Side-chain swaps in a minibinder against a NADAR domain-containing protein

The target is a NADAR domain-containing protein from Rotaria sp. Silwood1, possibly just one domain of it: MEEDSLYFYHHNDSFGEFSNLYPSPIELDGHTWPTTEHYFQAQKFISDETHFHNVLQLPKPIEALFYSRKHQSAVRSDWAQMKDGIMLKACMAKFKQHLWLQ

The starting binder has 81 residues: QRRRLSERRIRELRREWYRRHPDKQRELVEQGERELGSSPESSRIIRAIVLAVMDRAFLDELLNLIYDDDDDDDDLDFLFQ

Here is the predicted structure of the unmutated complex.
Amino acid sequence: MEEDSLYFYHHNDSFGEFSNLYPSPIELDGHTWPTTEHYFQAQKFISDETHFHNVLQLPKPIEALFYSRKHQSAVRSDWAQMKDGIMLKACMAKFKQHLWLQ
Amino acid sequence: QRRRLSERRIRELRREWYRRHPDKQRELVEQGERELGSSPESSRIIRAIVLAVMDRAFLDELLNLIYDDDDDDDDLDFLFQ
């Protein structure tokens, strides 16, 4: 048995749809975030300053993703309602700060 | 339990996921239009952003499928290189 589908994510964006996970620093809410994923995962811990800043300091976005999965008990109770809007905000910031149309 | 998913299978899962969530996609487009307007240029940008938001949610669905129990995080490290 081989590893699940990880090959297609690593060497290309053949789906294009995951390009927002690549390193593209954004300035948002008073911090410089290494990726939109860092911002997204940190927002889970808006009421827990230690977890929030731990996520900010992680070098890779996958570490931010799995950090939050490891600390589910500290995730804000309204996350399900807020997550899509939070990701939209992060993607808007990325677009404005890294505009291809400029 | 780990699974190997082909690119073809992931594309099928993505299409099915989008098919099941037309309201989410519509709501995100409407929000994008409120912030950027609805010109042809804005609409192209909004579509790209909405797909990114939808695909972030799909990634969580995909991860839940792949890592049903006791996940091994090392296998996904290449996604963020």

The site is mostly helical. The binder's second and third helices cover the target's hydrophobic Met87, Leu88, Cys91, Met92 and Phe95, with acidic Glu37 and Asp84 nearby. Its fourth helix meets the target's Leu21, Ile62, Leu65 and Phe66. All structures and binding effects here are computational predictions, not experimental measurements.

Each design is built on and compared with the best design so far, initially the starting binder. Swapped residues always belong to the binder.

The first design has lysine in place of Gln31, which rests on target Leu88, and phenylalanine in place of Leu76, which contacts target Ile62 and Phe66. Predicted affinity is about the same, so neither swap is kept. Lysine still reaches Leu88, while the new ring keeps Phe66 and trades Ile62 for target Leu6, perhaps an even exchange.

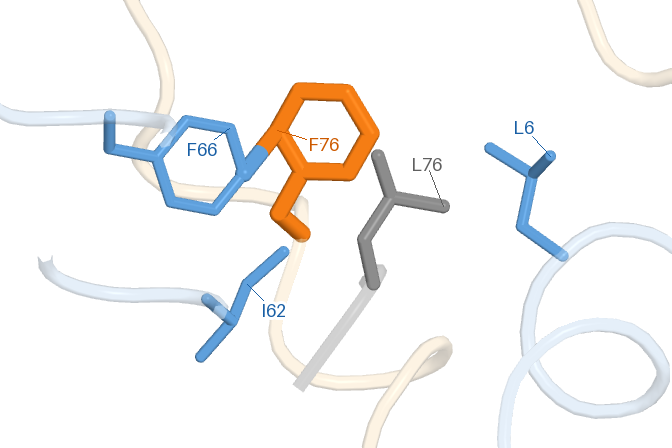
Phenylalanine in place of Leu76 near target Leu6, Ile62 and Phe66, with the old side chain gray, the new one orange and target residues blue. Throughout, dashed lines are the polar contacts of just the one model drawn; the text counts only contacts that most of the models share.

Next come glutamate in place of Gln31, again over Leu88; aspartate in place of Asn64, which grazes target Arg69; and glutamate in place of Asp75, which has no stable contact. Predicted affinity holds level. Asp64 forms a salt bridge with Arg69, but the pose moves and binder Arg56 approaches target Lys44, a possibly offsetting repulsion. Glu31 retains Leu88, suggesting that this contact needs the side chain's carbon stem more than any particular charge.

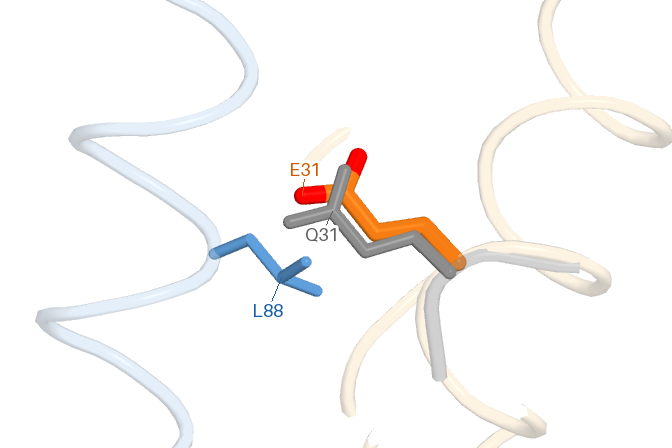
Glutamate in place of Gln31 beside target Leu88.

Another design puts isoleucine in place of Gly32, tyrosine in place of Ala52 and leucine in place of Asp75. Gly32 brushes target Met92, Ala52 brushes target Asn20 and Cys91, and Asp75 has no lasting partner. Predicted affinity is lower, and the swaps are dropped. Ile32 lies against target Leu88 and Met92, and Tyr52 hydrogen-bonds to target Thr36 while contacting Met87 and Cys91. The binder also shifts, so the added bulk may disturb a close fit.

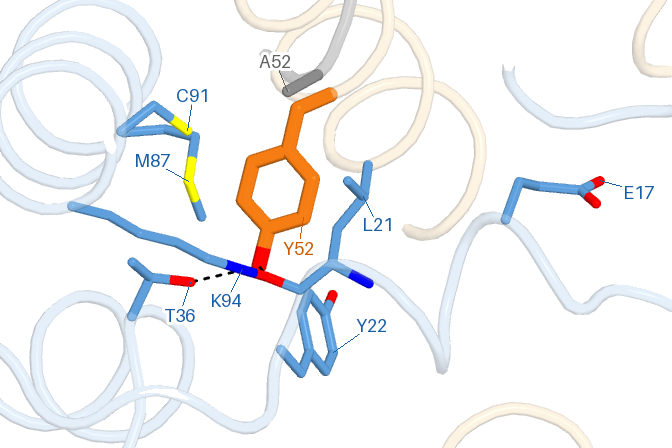
Tyrosine in place of Ala52 among target residues including Thr36, Met87 and Cys91.

In the fourth helix, isoleucine goes in place of Leu76, the neighbor of target Ile62 and Phe66, and tryptophan in place of Phe78, which skims target Ser5 and Tyr7. There is no real change in predicted affinity. Ile76 holds only Phe66 and the tryptophan stays marginal, so losing Ile62 from position 76 appears tolerable.

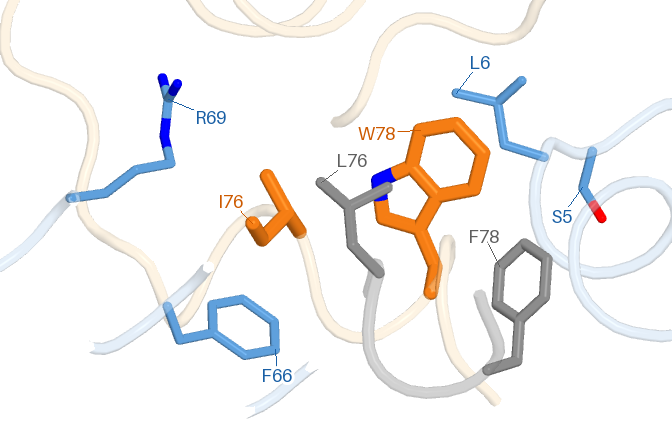
Tryptophan in place of Phe78 and isoleucine in place of Leu76 with target Ser5, Leu6, Phe66 and Arg69, the old binder overlaid on the new pose.

Now take alanine in place of Arg11, isoleucine in place of Phe58 and isoleucine in place of Phe78. Of the old residues, only Phe78 meets the target with any regularity, and then lightly. Predicted affinity is much lower. The new residues make almost no contact, and in the altered pose binder Arg56 stops packing against target Glu37. The phenylalanines may support the binder's own fold, though the contacts cannot establish that.

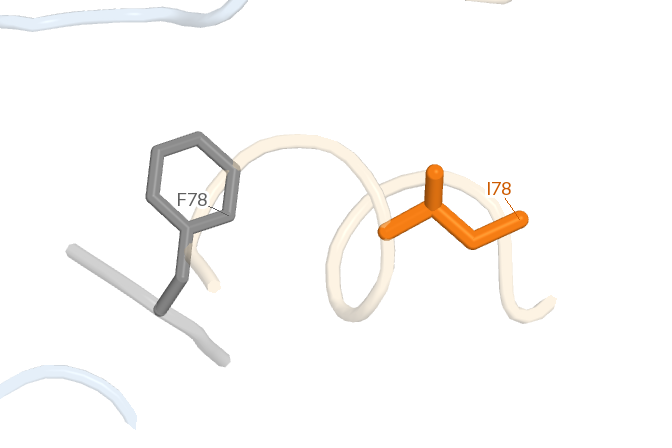
Isoleucine in place of Phe78, the old binder overlaid on the new pose, with no target residue near enough to draw.

The next design uses lysine in place of Arg2, glutamine in place of Glu7 and lysine in place of Arg56. Arg2 has no regular partner, Glu7 leans on target Phe8, and Arg56 pairs with target Glu37 while lying along Phe40 and Met87. Predicted affinity stays comparable. Gln7 leaves Phe8, but Lys56 preserves the salt bridge and both hydrophobic contacts. Either long, positive side chain seems to serve here.

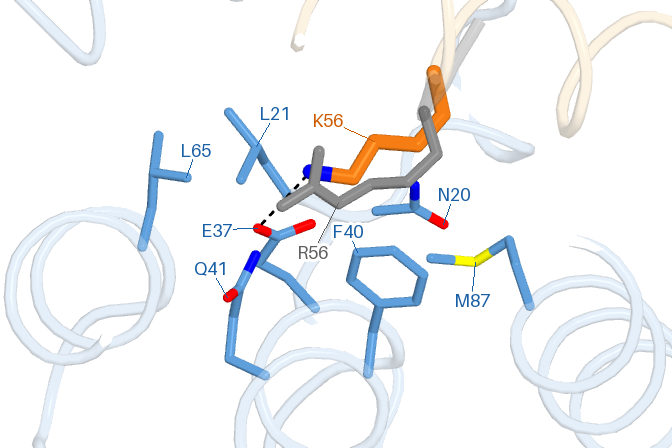
Lysine in place of Arg56 with target residues including Glu37, Phe40 and Met87.

On either side of that arginine, glutamate goes in place of Asp55, which has no stable contact, and in place of Ala57, which just reaches target Asp84. The result is much lower predicted affinity. Glu55 finds target Phe15, but Glu57 brings a negative charge close to Asp84, and binder Val53 loses target Leu88. Repulsion is a plausible cause, although neither swap is tested alone.

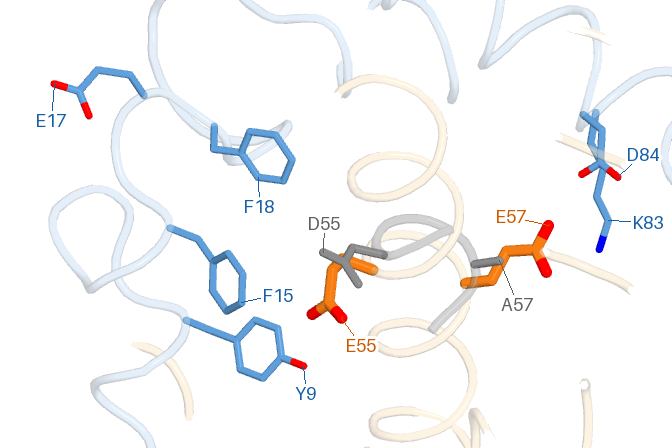
Glutamates in place of Asp55 and Ala57 near target residues including Phe15, Lys83 and Asp84.

Then come tyrosine in place of Arg4, glutamine in place of Leu5 and leucine in place of Ile49. The first two old residues have little or no target contact, whereas Ile49 sits on target Cys91, Met92 and Phe95. Predicted affinity is far lower here. Leu49 keeps only Cys91, and the other new residues find no partner. Leucine branches farther from the backbone than isoleucine, which may suit this patch poorly.

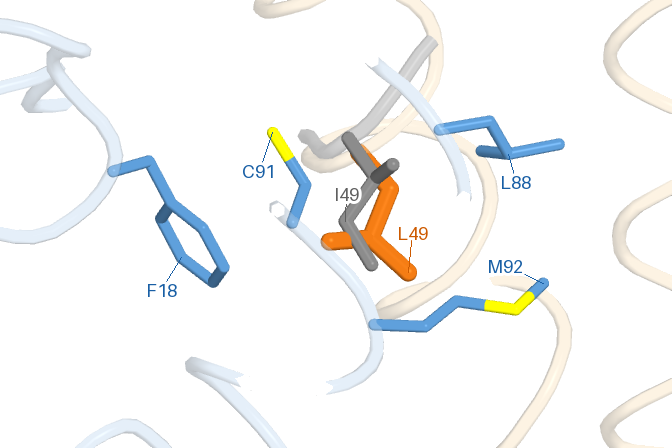
Leucine in place of Ile49 with target Phe18, Leu88, Cys91 and Met92, the old binder overlaid on the new pose.

Leucine in place of Asp73, which grazes target Phe66, is paired with isoleucine in place of Leu76, which touches Ile62 and Phe66. Predicted affinity hardly moves. Both new side chains settle on Phe66, but position 76 gives up Ile62, so the gain and loss may cancel.

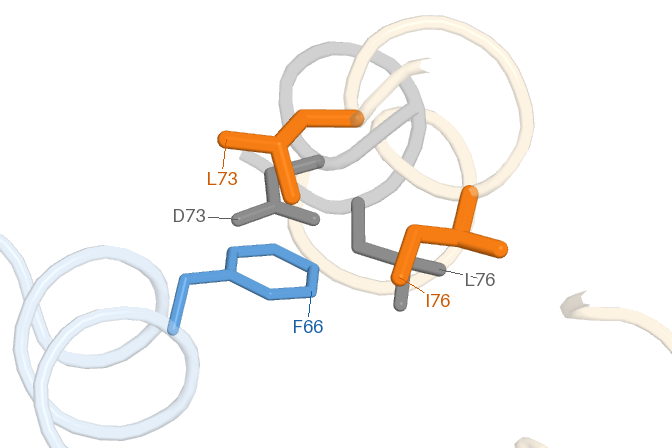
Isoleucine in place of Leu76 and leucine in place of Asp73 beside target Phe66, the old binder overlaid on the new pose.

The following design has proline in place of Glu7, alanine in place of Tyr67 and methionine in place of Asp77. Glu7 rests on target Phe8, while Tyr67 and Asp77 only brush target Arg69 and Ile62, respectively. Predicted affinity is higher, making this the best design so far, and all three swaps carry forward. In the adjusted pose, Pro7 has no stable contact, Ala67 remains marginal, and Met77 lies against Ile62 and Phe66. Trading a charge for a flexible hydrophobic chain on that patch is an appealing explanation, but the swaps share the credit.

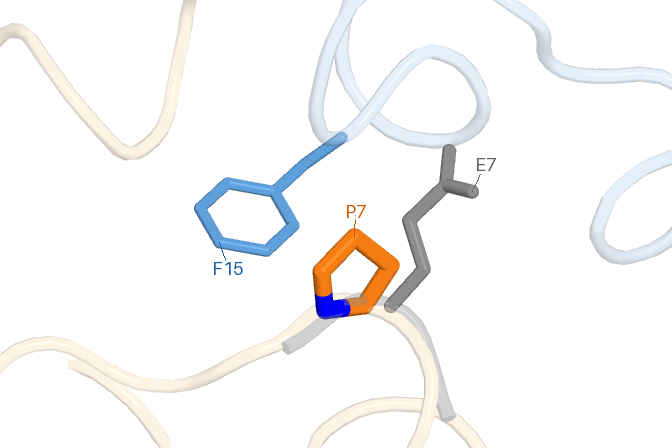
Proline in place of Glu7 with target Phe15, the old binder overlaid on the new pose.

On that background come asparagine in place of Arg44, tyrosine in place of Leu51 and aspartate in place of Leu63. Only Leu63 has steady contacts, with target Leu65 and Arg69. This set gives lower predicted affinity. Tyr51 reaches target Leu6 and Asp63 forms a salt bridge with Arg69, but position 63 loses Leu65. An exposed charge pair probably repays little of that lost hydrophobic contact.

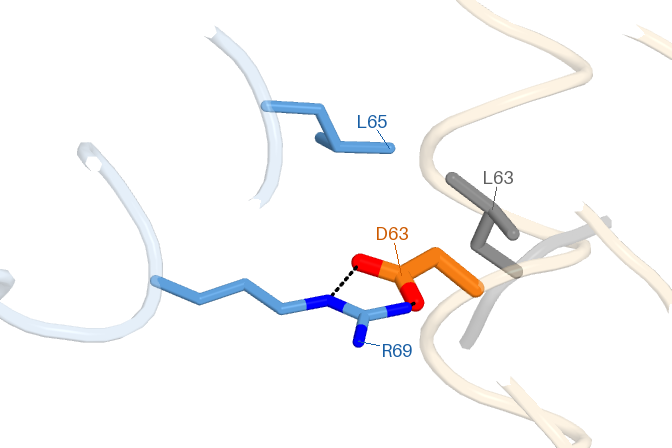
Aspartate in place of Leu63 beside target Leu65 and Arg69.

Next are methionine in place of Arg14, lysine in place of Phe58 and isoleucine in place of Leu79. Arg14 has no regular partner, but Phe58 now contacts target Phe18 and Leu79 contacts target Phe15. Predicted affinity is much lower. The complex is too uncertain for its new contacts to be read, so any harm from putting a charge at hydrophobic position 58 remains a guess.

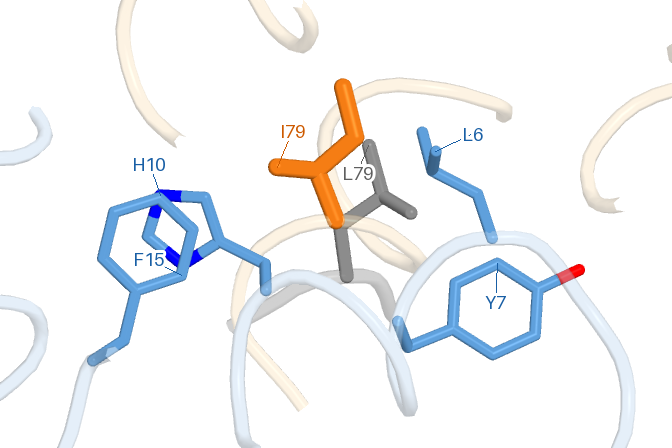
Isoleucine in place of Leu79 with target Leu6, Tyr7, His10 and Phe15.

Another design places valine in place of Ile49, currently on target Leu88, Cys91, Met92 and Phe95, and threonine in place of Asp71, a loop residue without stable contact. With higher predicted affinity, it becomes the best design so far, and both swaps stay. Val49 releases Phe95 but, unlike leucine, holds Leu88 and Met92 along with Cys91. The pose shifts, Thr71 skims target Arg69, and binder Asp68 gains a backbone hydrogen bond to that arginine. Valine shares isoleucine's early branching and may fit more snugly, though the loop swap could matter too.

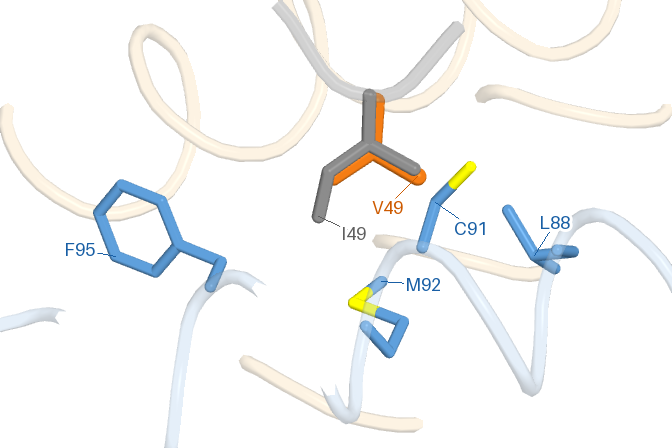
Valine in place of Ile49 with target Leu88, Cys91, Met92 and Phe95.

Phenylalanine in place of Trp17, alanine in place of Pro22 and methionine in place of Ser42 all change residues with no steady target contact. Predicted affinity comes out far lower. The replacements find no partners either, yet the binder moves and its Gln31 and Val49 both lose target Leu88. An indirect effect on helix arrangement is possible, but the contacts do not identify the cause.

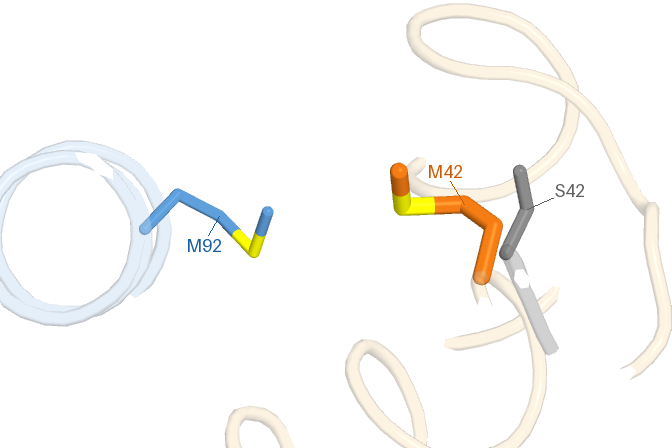
Methionine in place of Ser42 near target Met92.

Now glutamine goes in place of Arg56, the partner of target Glu37, Phe40 and Met87, and isoleucine in place of Ala67, which grazes target Arg69. Predicted affinity is again much lower. Gln56 keeps Phe40 and Met87 and hydrogen-bonds to target Asn20 and Glu37, but the salt bridge is gone. Since lysine was tolerated, positive charge probably matters. Ile67 may contribute, as binder Asp68 also loses its bond to Arg69.

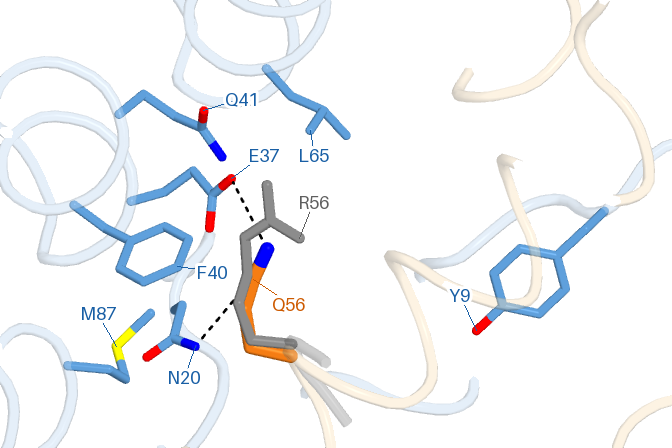
Glutamine in place of Arg56 with target residues including Asn20, Glu37, Phe40 and Met87.

The next pair is isoleucine in place of Leu63, on target Leu65, and proline in place of Asp73, which now touches target Phe66 and pairs with target Lys70. Predicted affinity is essentially unchanged, so neither is adopted. Ile63 retains Leu65 and adds Arg69, while Pro73 contacts Ile62 and Phe66. That packing may balance the lost salt bridge and the loss of binder Asp68's hydrogen bond.

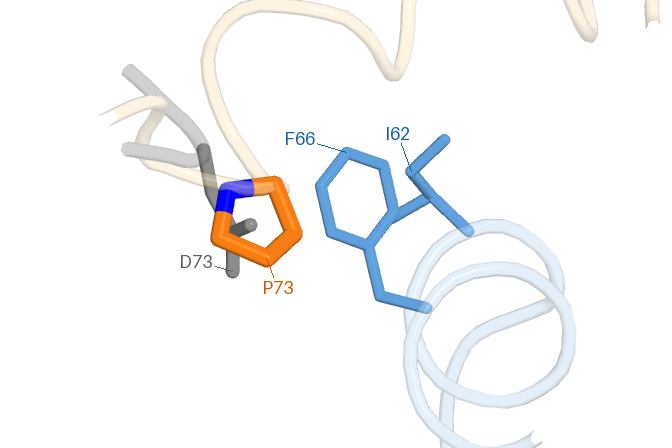
Proline in place of Asp73 beside target Ile62 and Phe66, the old binder overlaid on the new pose.

Then come tyrosine in place of Lys24, methionine in place of Leu51 and histidine in place of Phe58. Lys24 forms a salt bridge with target Asp84, and the others have no stable contact in this pose. The outcome is lower predicted affinity. Tyr24 hydrogen-bonds to Asp84, while Met51 and His58 add little. A neutral donor may be a weaker partner for that acid, though binder Ile45 also loses target Phe95.

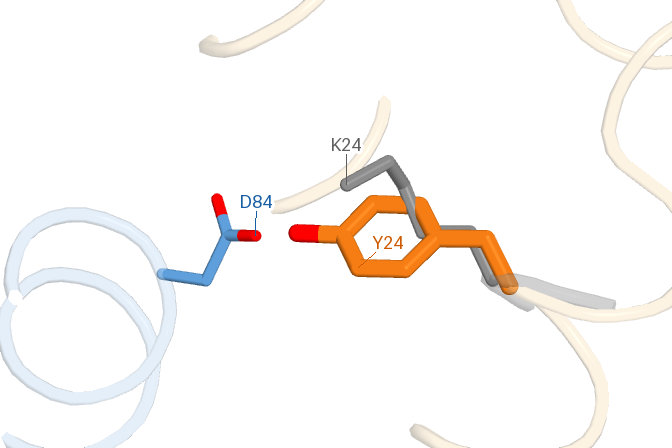
Tyrosine in place of Lys24 beside target Asp84, the old binder overlaid on the new pose.

Aspartate in place of Pro7, which has no regular partner, comes with histidine in place of Lys24, the partner of target Asp84. Predicted affinity is lower. Asp7 makes no steady contact, and the mostly neutral histidine offers Asp84 a hydrogen bond instead of a salt bridge, as tyrosine did. That again points to charge, although the shifted pose also separates binder Phe80 from target Leu65.

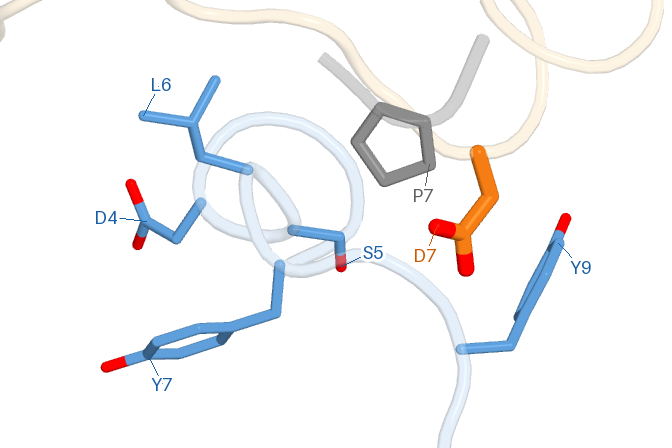
Aspartate in place of Pro7 near target Asp4, Ser5, Leu6, Tyr7 and Tyr9.

The overall best design carries Pro7, Val49, Ala67, Thr71 and Met77. Its predicted affinity is higher than the starting binder's, and its interface is modelled with confidence: QRRRLSPRRIRELRREWYRRHPDKQRELVEQGERELGSSPESSRIIRAVVLAVMDRAFLDELLNLIADDDTDDDDLMFLFQ

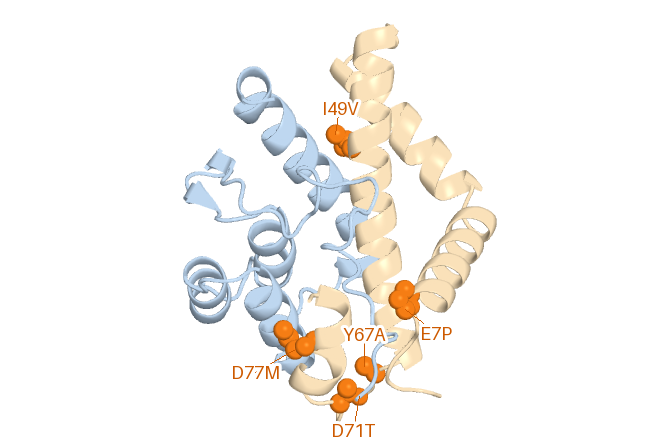
The final complex, with the target pale blue, the binder pale orange and side chains that differ from the start as orange spheres.

For this target, the predictions favor two hydrophobic patches supported by charge pairs. Binder Gln31, Leu36, Ile45, Val49 and Val53 cover the target surface from Met87 to Phe95, with position 49 best served by a compact, early-branching side chain. Binder Leu63, Leu76, Met77 and Phe80 cover target Leu21, Ile62, Leu65 and Phe66. Those positions suit nonpolar residues, with some freedom of shape at 63 and 76. Long, positive side chains are favored at binder position 56, facing target Glu37, and at 24, facing target Asp84.

The predictions disfavor removing those positive charges, putting acids at binder positions 57 or 63, using leucine at 49, and adding bulk at 32 and 52 together. Residues with little target contact, such as binder Trp17, Pro22 and Phe58, also deserve caution. Every design combines several swaps, so each of these preferences is an inference.